# Side-chain swaps in an antibody Fv against a Suillineae DRBM domain

The binder covers a patch of a DRBM domain-containing protein from Suillineae where exposed strands and a connecting loop lie beside helices, presenting a mix of aromatic, polar and charged side chains. Every structure here is predicted, and each effect on binding comes from a model's assessment of the interface rather than from experiment.

Target sequence: MPPSEHYRMGLNNLLQRRYGAGAANHLRWESFRTGTDHFPTWTFIAYVDGFEYGRGCGRDQGTAKEVAAEGTLSQLRRQWGHLF

Starting Fv: VH: EVQLQQSGPELVQPGASVKISCKTSGYSADEDSIHWVKQSHGKSLEWIGGIIYLLGITSYKQSFKDKATLTVDKSSSTAYMELNSLTSEDSAVYYCATSLLAYWGQGTLVTVSA VL: DILLTQSPAILSVSPGERVSFSCRASQSVSSSLHWFQQRINGSPRLLIEYATTLASGIPSRFSGSGSGTDFTLTINSVESEDIADYYCQQRYRSVSTFGSGTKLEIK

This is the structural model for those sequences.
Amino acid sequence: MPPSEHYRMGLNNLLQRRYGAGAANHLRWESFRTGTDHFPTWTFIAYVDGFEYGRGCGRDQGTAKEVAAEGTLSQLRRQWGHLF
Amino acid sequence: EVQLQQSGPELVQPGASVKISCKTSGYSADEDSIHWVKQSHGKSLEWIGGIIYLLGITSYKQSFKDKATLTVDKSSSTAYMELNSLTSEDSAVYYCATSLLAYWGQGTLVTVSA
Amino acid sequence: DILLTQSPAILSVSPGERVSFSCRASQSVSSSLHWFQQRINGSPRLLIEYATTLASGIPSRFSGSGSGTDFTLTINSVESEDIADYYCQQRYRSVSTFGSGTKLEIK
């Protein structure tokens, strides 16, 4: 089982390498819950500079956010891979 | 340094389509995105959408999702915006700009007349 | 969408005066509020990014302040070349929006 913030840490690290001190200004999260209180589905969406790079679902917020972070990190590595 | 050169003015009939180009030089679109902005005469700026050059990922303002189509041609470092089903309300100057809006094209005047 | 309200619509001042432009957001945009200048027949020009940071090549007479919902652009001593329209823009949400603009006139 990966660490609870493995992909989020990787994503934040990549953004720091790309943007430096201003990295936090470039990433925004959106979330919502569907389903029932007993069987919730959380959705997290990552936006980098206003573009949706990834989204994820899970029974808890941390799981959903990690899936979204994984997809986002993958896309950013494709976009910026030639820079690093 | 960084320059964004847009295609020239367009005079078109209602119902037609137009495709505006935005060629970049001195700036690698592979690293970034191109954004499009509308300015009707005497009015404010309105963000239309943007495109991630390398990935083709787009983002549109909802009101423009059925009006505008954004594409890129990587081999020529050129971004495009196609506007369809033109009406007089689409008459405006259209700008392209880099992702941080630090560098702007010169604008393309589109005039829709019967 | 986040509505940006700029006031006043027109500012008329003499050279050397201090002038301030107001931009109010309908909901918090944190510090993701940016200011642009557009001279007649020109393209927009970035002045201030992230509420307070002066863009490259912009004279120090320009400054920005604010966070959340209330933002101000200030020119501490207006020059004739500052005749232009001034716009605020938010990039806090995926759908970016601009204010309606404030026209600066020099007497």

Residues are numbered sequentially along each chain, without an antibody numbering scheme. Each mutant is built on and compared with the reference, the best design so far, which is initially the starting Fv.

## Heavy-chain I52S and light-chain S31Y

Heavy-chain I52, in CDR-H2, rests against target F51, Y53 and Q79, while light-chain S31, in CDR-L1, grazes target N25. With serine and tyrosine in their places, the mutant scores far below the reference and is dropped. The model cannot place it with confidence. Lost nonpolar contact with the target's rings is a plausible cause, though the added tyrosine may contribute.

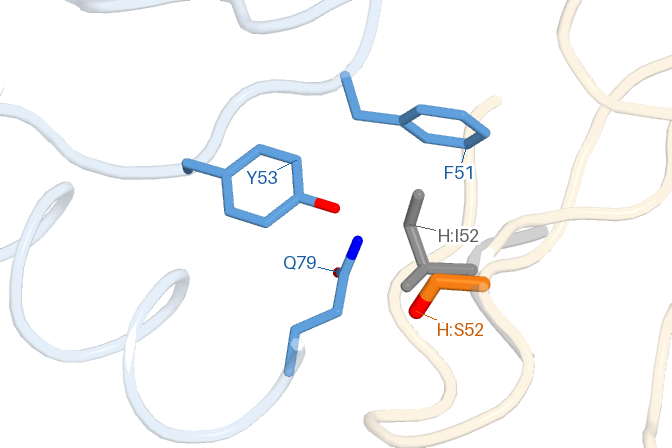
Heavy-chain I52S beside target F51, Y53 and Q79, with the old side chain gray, the new one orange and target residues blue. Here and below, any dashes link polar atoms that lie close in one sampled model; some don't hold up in repeat predictions, and the text doesn't count them.

## Heavy-chain L100D and light-chain Y50F

Heavy-chain L100, in CDR-H3, only brushes target H26, and light-chain Y50, in CDR-L2, leans on target N25. The modelled interface deteriorates, so neither swap is kept. Light-chain F50 reaches both N25 and H26, but heavy-chain D100 finds no stable partner. A carboxylate near target D49 may be unwelcome, although the missing tyrosine hydroxyl could also matter.

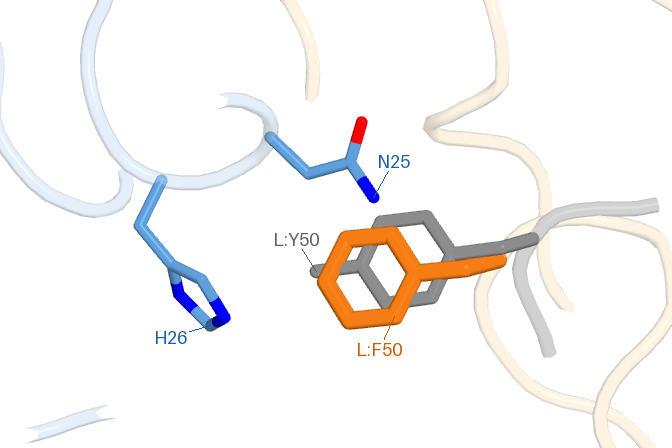
Light-chain Y50F with target N25 and H26.

## Light-chain Y92W and R93K

In CDR-L3, the backbone of Y92 hydrogen-bonds to target R28, and R93 holds its positive charge close to that same arginine. The mutant scores level with the reference, which stays. Light-chain W92 just skims target N25 and R28, while K93 lies against R28. Lysine preserves the like-charge pairing, so any repulsion probably remains.

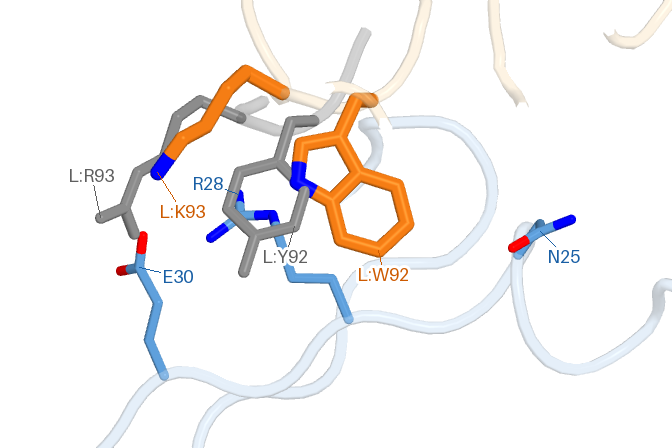
Light-chain R93K and Y92W with target N25, R28 and E30.

## Heavy-chain D30Y and light-chain Y92M

Heavy-chain D30, in CDR-H1, has only a glancing contact with target Q79, and light-chain Y92 makes its backbone bond to target R28. Predicted binding is essentially unchanged, and the swaps are left behind. Heavy-chain Y30 hardly reaches target Q79 and H82. Light-chain M92 loses the bond to R28, but light-chain S94 gains one, which may compensate.

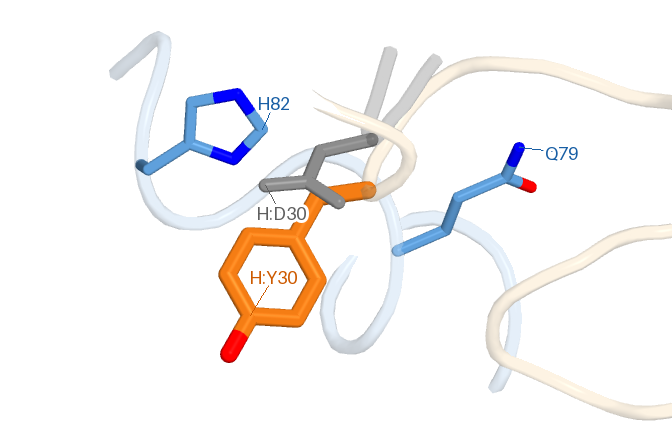
Heavy-chain D30Y with target Q79 and H82.

## Heavy-chain I52V

This swap trims one carbon from the isoleucine that meets target F51, Y53 and Q79. The modelled interface improves, and the mutant becomes the reference. Valine keeps both aromatic contacts and gives up Q79. The likely reading is that this spot suits a branched, nonpolar side chain, and that the smaller one fits more comfortably.

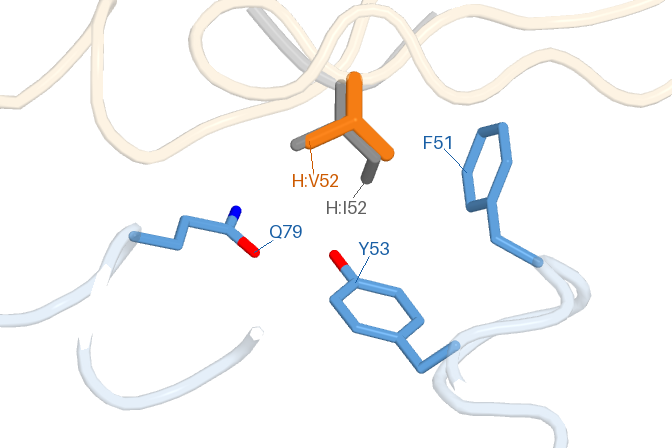
Heavy-chain I52V with target F51, Y53 and Q79.

## Heavy-chain S33N and light-chain S94P

Heavy-chain S33, in CDR-H1, sits against target F51, and light-chain S94, in CDR-L3, against target Y47 and G50. The pair is predicted to boost binding, and both swaps carry forward. Asparagine stays on F51, and proline touches only Y47. Elsewhere, heavy-chain E31 now packs against target W80, and heavy-chain L100 against target D49. Proline may stiffen its loop and help seat the Fv, but the two effects cannot be separated.

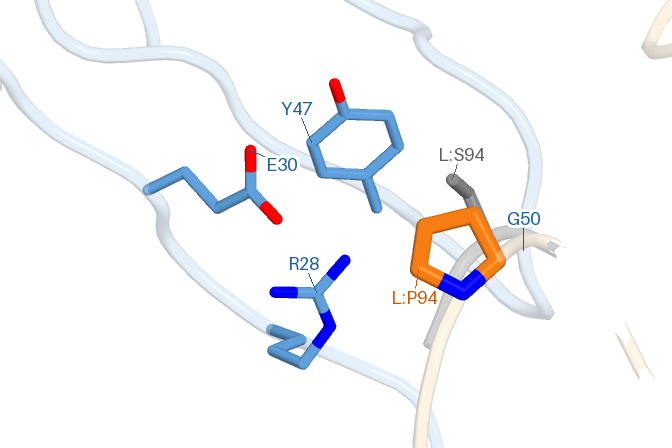
Light-chain S94P with target R28, E30, Y47 and G50.

## Heavy-chain G50Y and L100F

Heavy-chain G50, in CDR-H2, is marginally in touch with target F51, while L100 rests on target D49. With rings at both positions, the modelled interface deteriorates sharply, and the reference stands.

Heavy-chain Y50 packs against F51 and hydrogen-bonds to the backbone of target E52, F100 stays on D49, and further hydrogen bonds reach target Y53 and D49. However, heavy-chain E31 loses its backbone bond and packing with target W80, and heavy-chain L55 leaves target Q79. The extra bulk probably shifts the Fv away from that helix.

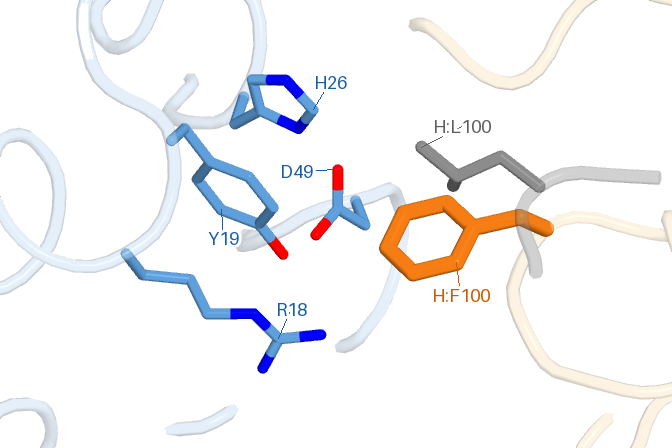
Heavy-chain L100F with target R18, Y19, H26 and D49.

## Heavy-chain N33P and light-chain P94S

Heavy-chain N33 contacts target F51, and light-chain P94, which here reverts to serine, contacts target Y47. This mutant scores below the reference and is set aside. Heavy-chain P33 still meets F51, and heavy-chain D32 gains a salt bridge to target R18, but light-chain S94 merely grazes target G50. Losing Y47 could explain the drop, as could a proline constraining CDR-H1.

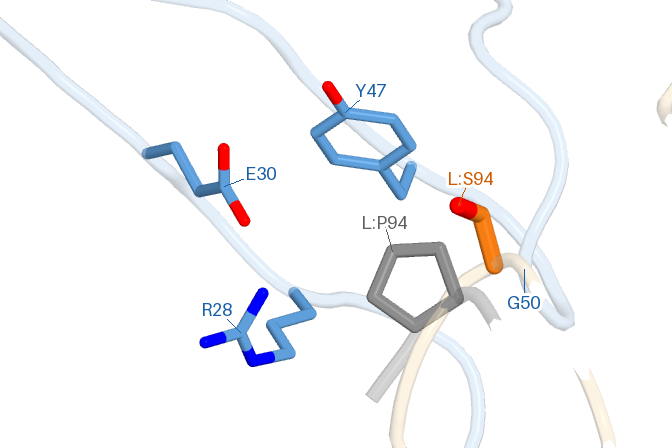
Light-chain P94S with target R28, E30, Y47 and G50.

## Heavy-chain I51E and light-chain R93T

Heavy-chain I51, in CDR-H2, and light-chain R93 make only faint contact with target F51 and R28, respectively. The modelled interface neither improves nor deteriorates appreciably, so the reference is retained. The glutamate remains at the fringe of F51, and the threonine has no lasting contact. Both side chains seem peripheral to binding.

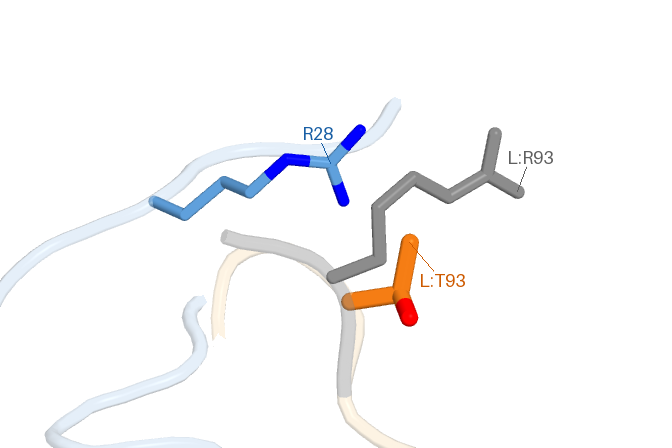
Light-chain R93T with target R28.

## Heavy-chain N33T and light-chain Y50N

Heavy-chain N33 lies on target F51, and light-chain Y50 now spans target N25 and H26. Together the swaps are predicted to diminish binding, and they go no further. Threonine holds F51 and heavy-chain V52 picks up target Q79, but light-chain N50 falls out of contact. Heavy-chain L100 also loses target D49, and light-chain P94 loses target Y47. Removing the ring may loosen this side of the interface, though threonine's share is unknown.

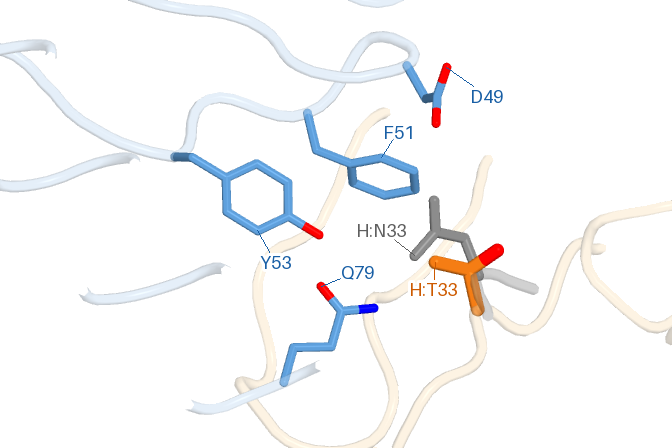
Heavy-chain N33T with target D49, F51, Y53 and Q79.

## Heavy-chain E31I and light-chain R93T

Heavy-chain E31, in CDR-H1, makes backbone hydrogen bonds with target Q79 and W80, packs against W80 and H82, and also hydrogen-bonds to H82. Light-chain R93 skims target R28. The mutant scores above the reference and replaces it, with both swaps included.

Isoleucine keeps the backbone bond to W80 and nestles against target W80 and L83, while threonine again has no persistent partner. Nonpolar contact at this helix end apparently outweighs the lost hydrogen bonds. R93T made little difference alongside heavy-chain I51E, which points to E31I without isolating it.

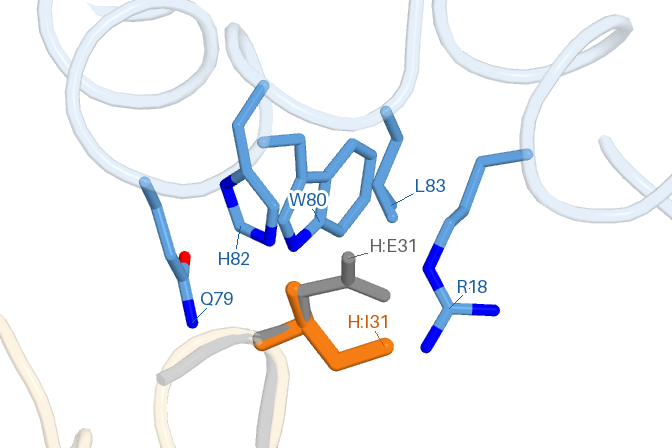
Heavy-chain E31I with target R18, Q79, W80, H82 and L83.

## Heavy-chain I57E

Heavy-chain I57, in CDR-H2, lies across target F51 and Y53. Glutamate here is predicted to diminish binding severely and is not adopted. It holds no steady contact, and heavy-chain I31 loses its backbone bond to target W80. A carboxylate is probably costly to bury against these rings, and nearby target E52 may repel it.

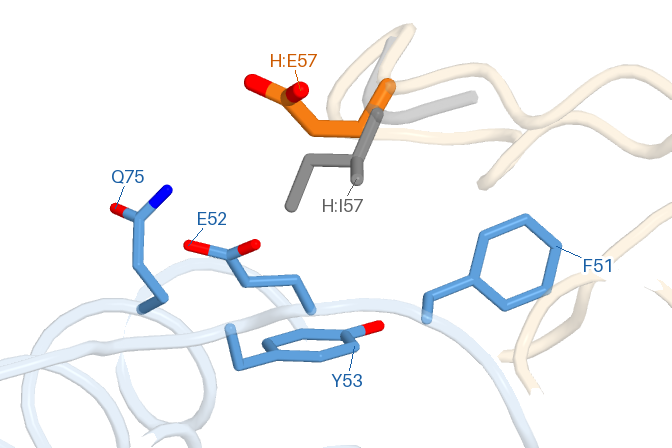
Heavy-chain I57E with target F51, E52, Y53 and Q75.

## Heavy-chain V52Q and light-chain Y92Q

Heavy-chain V52 touches target F51 and Y53. Light-chain Y92 now packs against target R28 and hydrogen-bonds to it through both backbone and side chain. The modelled interface deteriorates greatly, leaving the reference in place.

Heavy-chain Q52 abandons both rings for target Q79, and heavy-chain I31 loses its bond to target W80. Light-chain Q92 retains its backbone bond and packing. Earlier mutants tolerated replacing Y92, so the polar residue at heavy-chain 52 is the likelier cause.

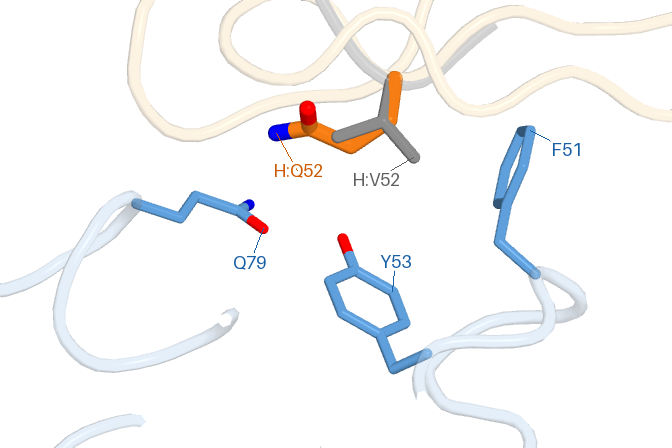
Heavy-chain V52Q with target F51, Y53 and Q79.

## Heavy-chain N33R and light-chain Y92G

Heavy-chain N33 rests on target F51, while light-chain Y92 bonds to and packs against target R28. The result scores far below the reference and is discarded. Arginine contacts target D49, F51 and Y53, with a salt bridge to D49 and a hydrogen bond to Y53, and light-chain Y50 gains a bond to target H26. Glycine keeps only the backbone bond to R28. These contacts do not readily explain so large a fall; a crowded arginine or a more flexible CDR-L3 might.

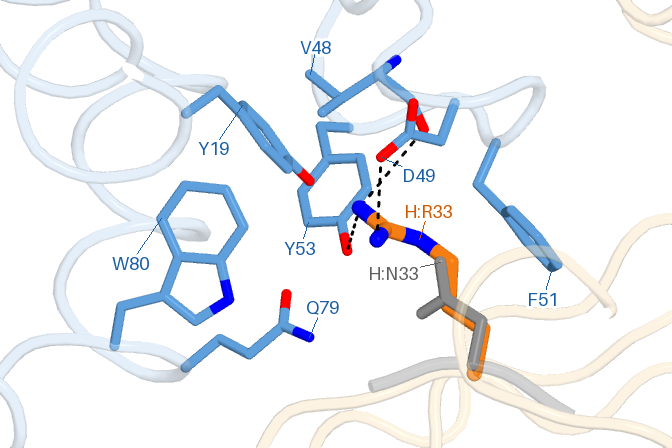
Heavy-chain N33R with target Y19, V48, D49, F51, Y53, Q79 and W80.

## Heavy-chain V52K

Lysine replaces the valine seated on target F51 and Y53. Predicted binding is greatly diminished, and the reference keeps its valine. The model finds no reliable placement for the mutant. Because this swap stands alone, it suggests directly that a long, charged side chain does not fit against these rings.

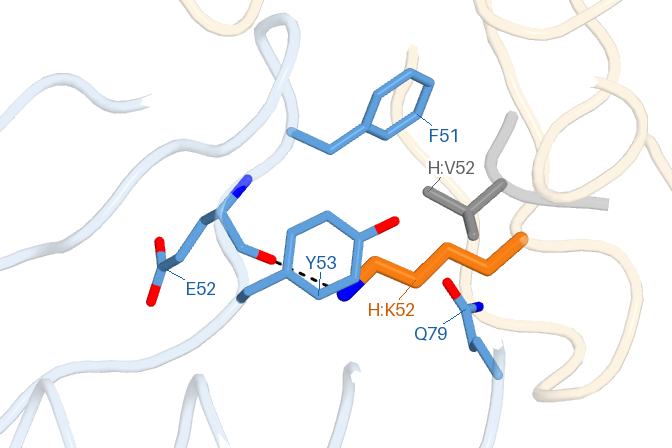
Heavy-chain V52K with target F51, E52, Y53 and Q79.

## The resulting design

The best design carries heavy-chain E31I, S33N and I52V with light-chain R93T and S94P. It scores far above the starting Fv, and its interface is predicted with confidence.

Final Fv: VH: EVQLQQSGPELVQPGASVKISCKTSGYSADIDNIHWVKQSHGKSLEWIGGIVYLLGITSYKQSFKDKATLTVDKSSSTAYMELNSLTSEDSAVYYCATSLLAYWGQGTLVTVSA VL: DILLTQSPAILSVSPGERVSFSCRASQSVSSSLHWFQQRINGSPRLLIEYATTLASGIPSRFSGSGSGTDFTLTINSVESEDIADYYCQQRYTPVSTFGSGTKLEIK

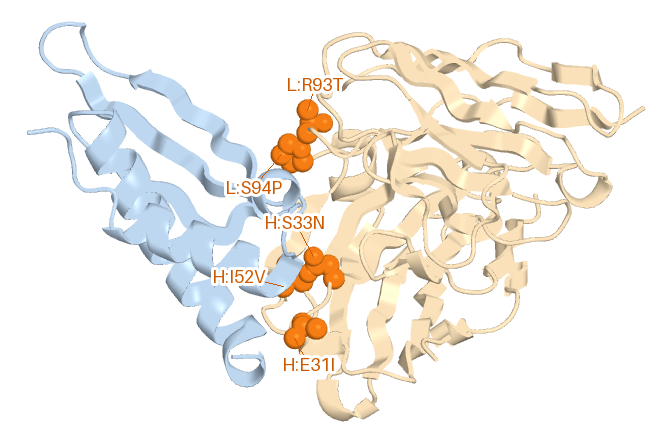
The whole final complex, with the target pale blue, the binder pale orange and side chains that differ from the start as orange spheres.

## What this target wants from a binder

The predictions favor nonpolar cover for target F51 and Y53: a compact valine at heavy-chain 52 and isoleucine at 57. Heavy-chain N33, H35 and S59 also surround F51, while L54 and L55 meet the helix around target Q79, though these last four were never varied. At target W80 and L83, the preferred arrangement is a hydrophobic heavy-chain 31 with its backbone bond intact.

On the light-chain side, the best design has an aromatic ring at 50 against target N25 and H26, tyrosine at 92 on target R28, and proline at 94 on target Y47. Light-chain 93 appears permissive, and 92 tolerated other large side chains in the starting background.

The predictions argue most firmly against charge at heavy-chain 52 and 57. Paired swaps also caution against polar residues at heavy-chain 52, aspartate at 100, and added bulk at 33, 50 or 100, even when that bulk brings new hydrogen bonds or a salt bridge.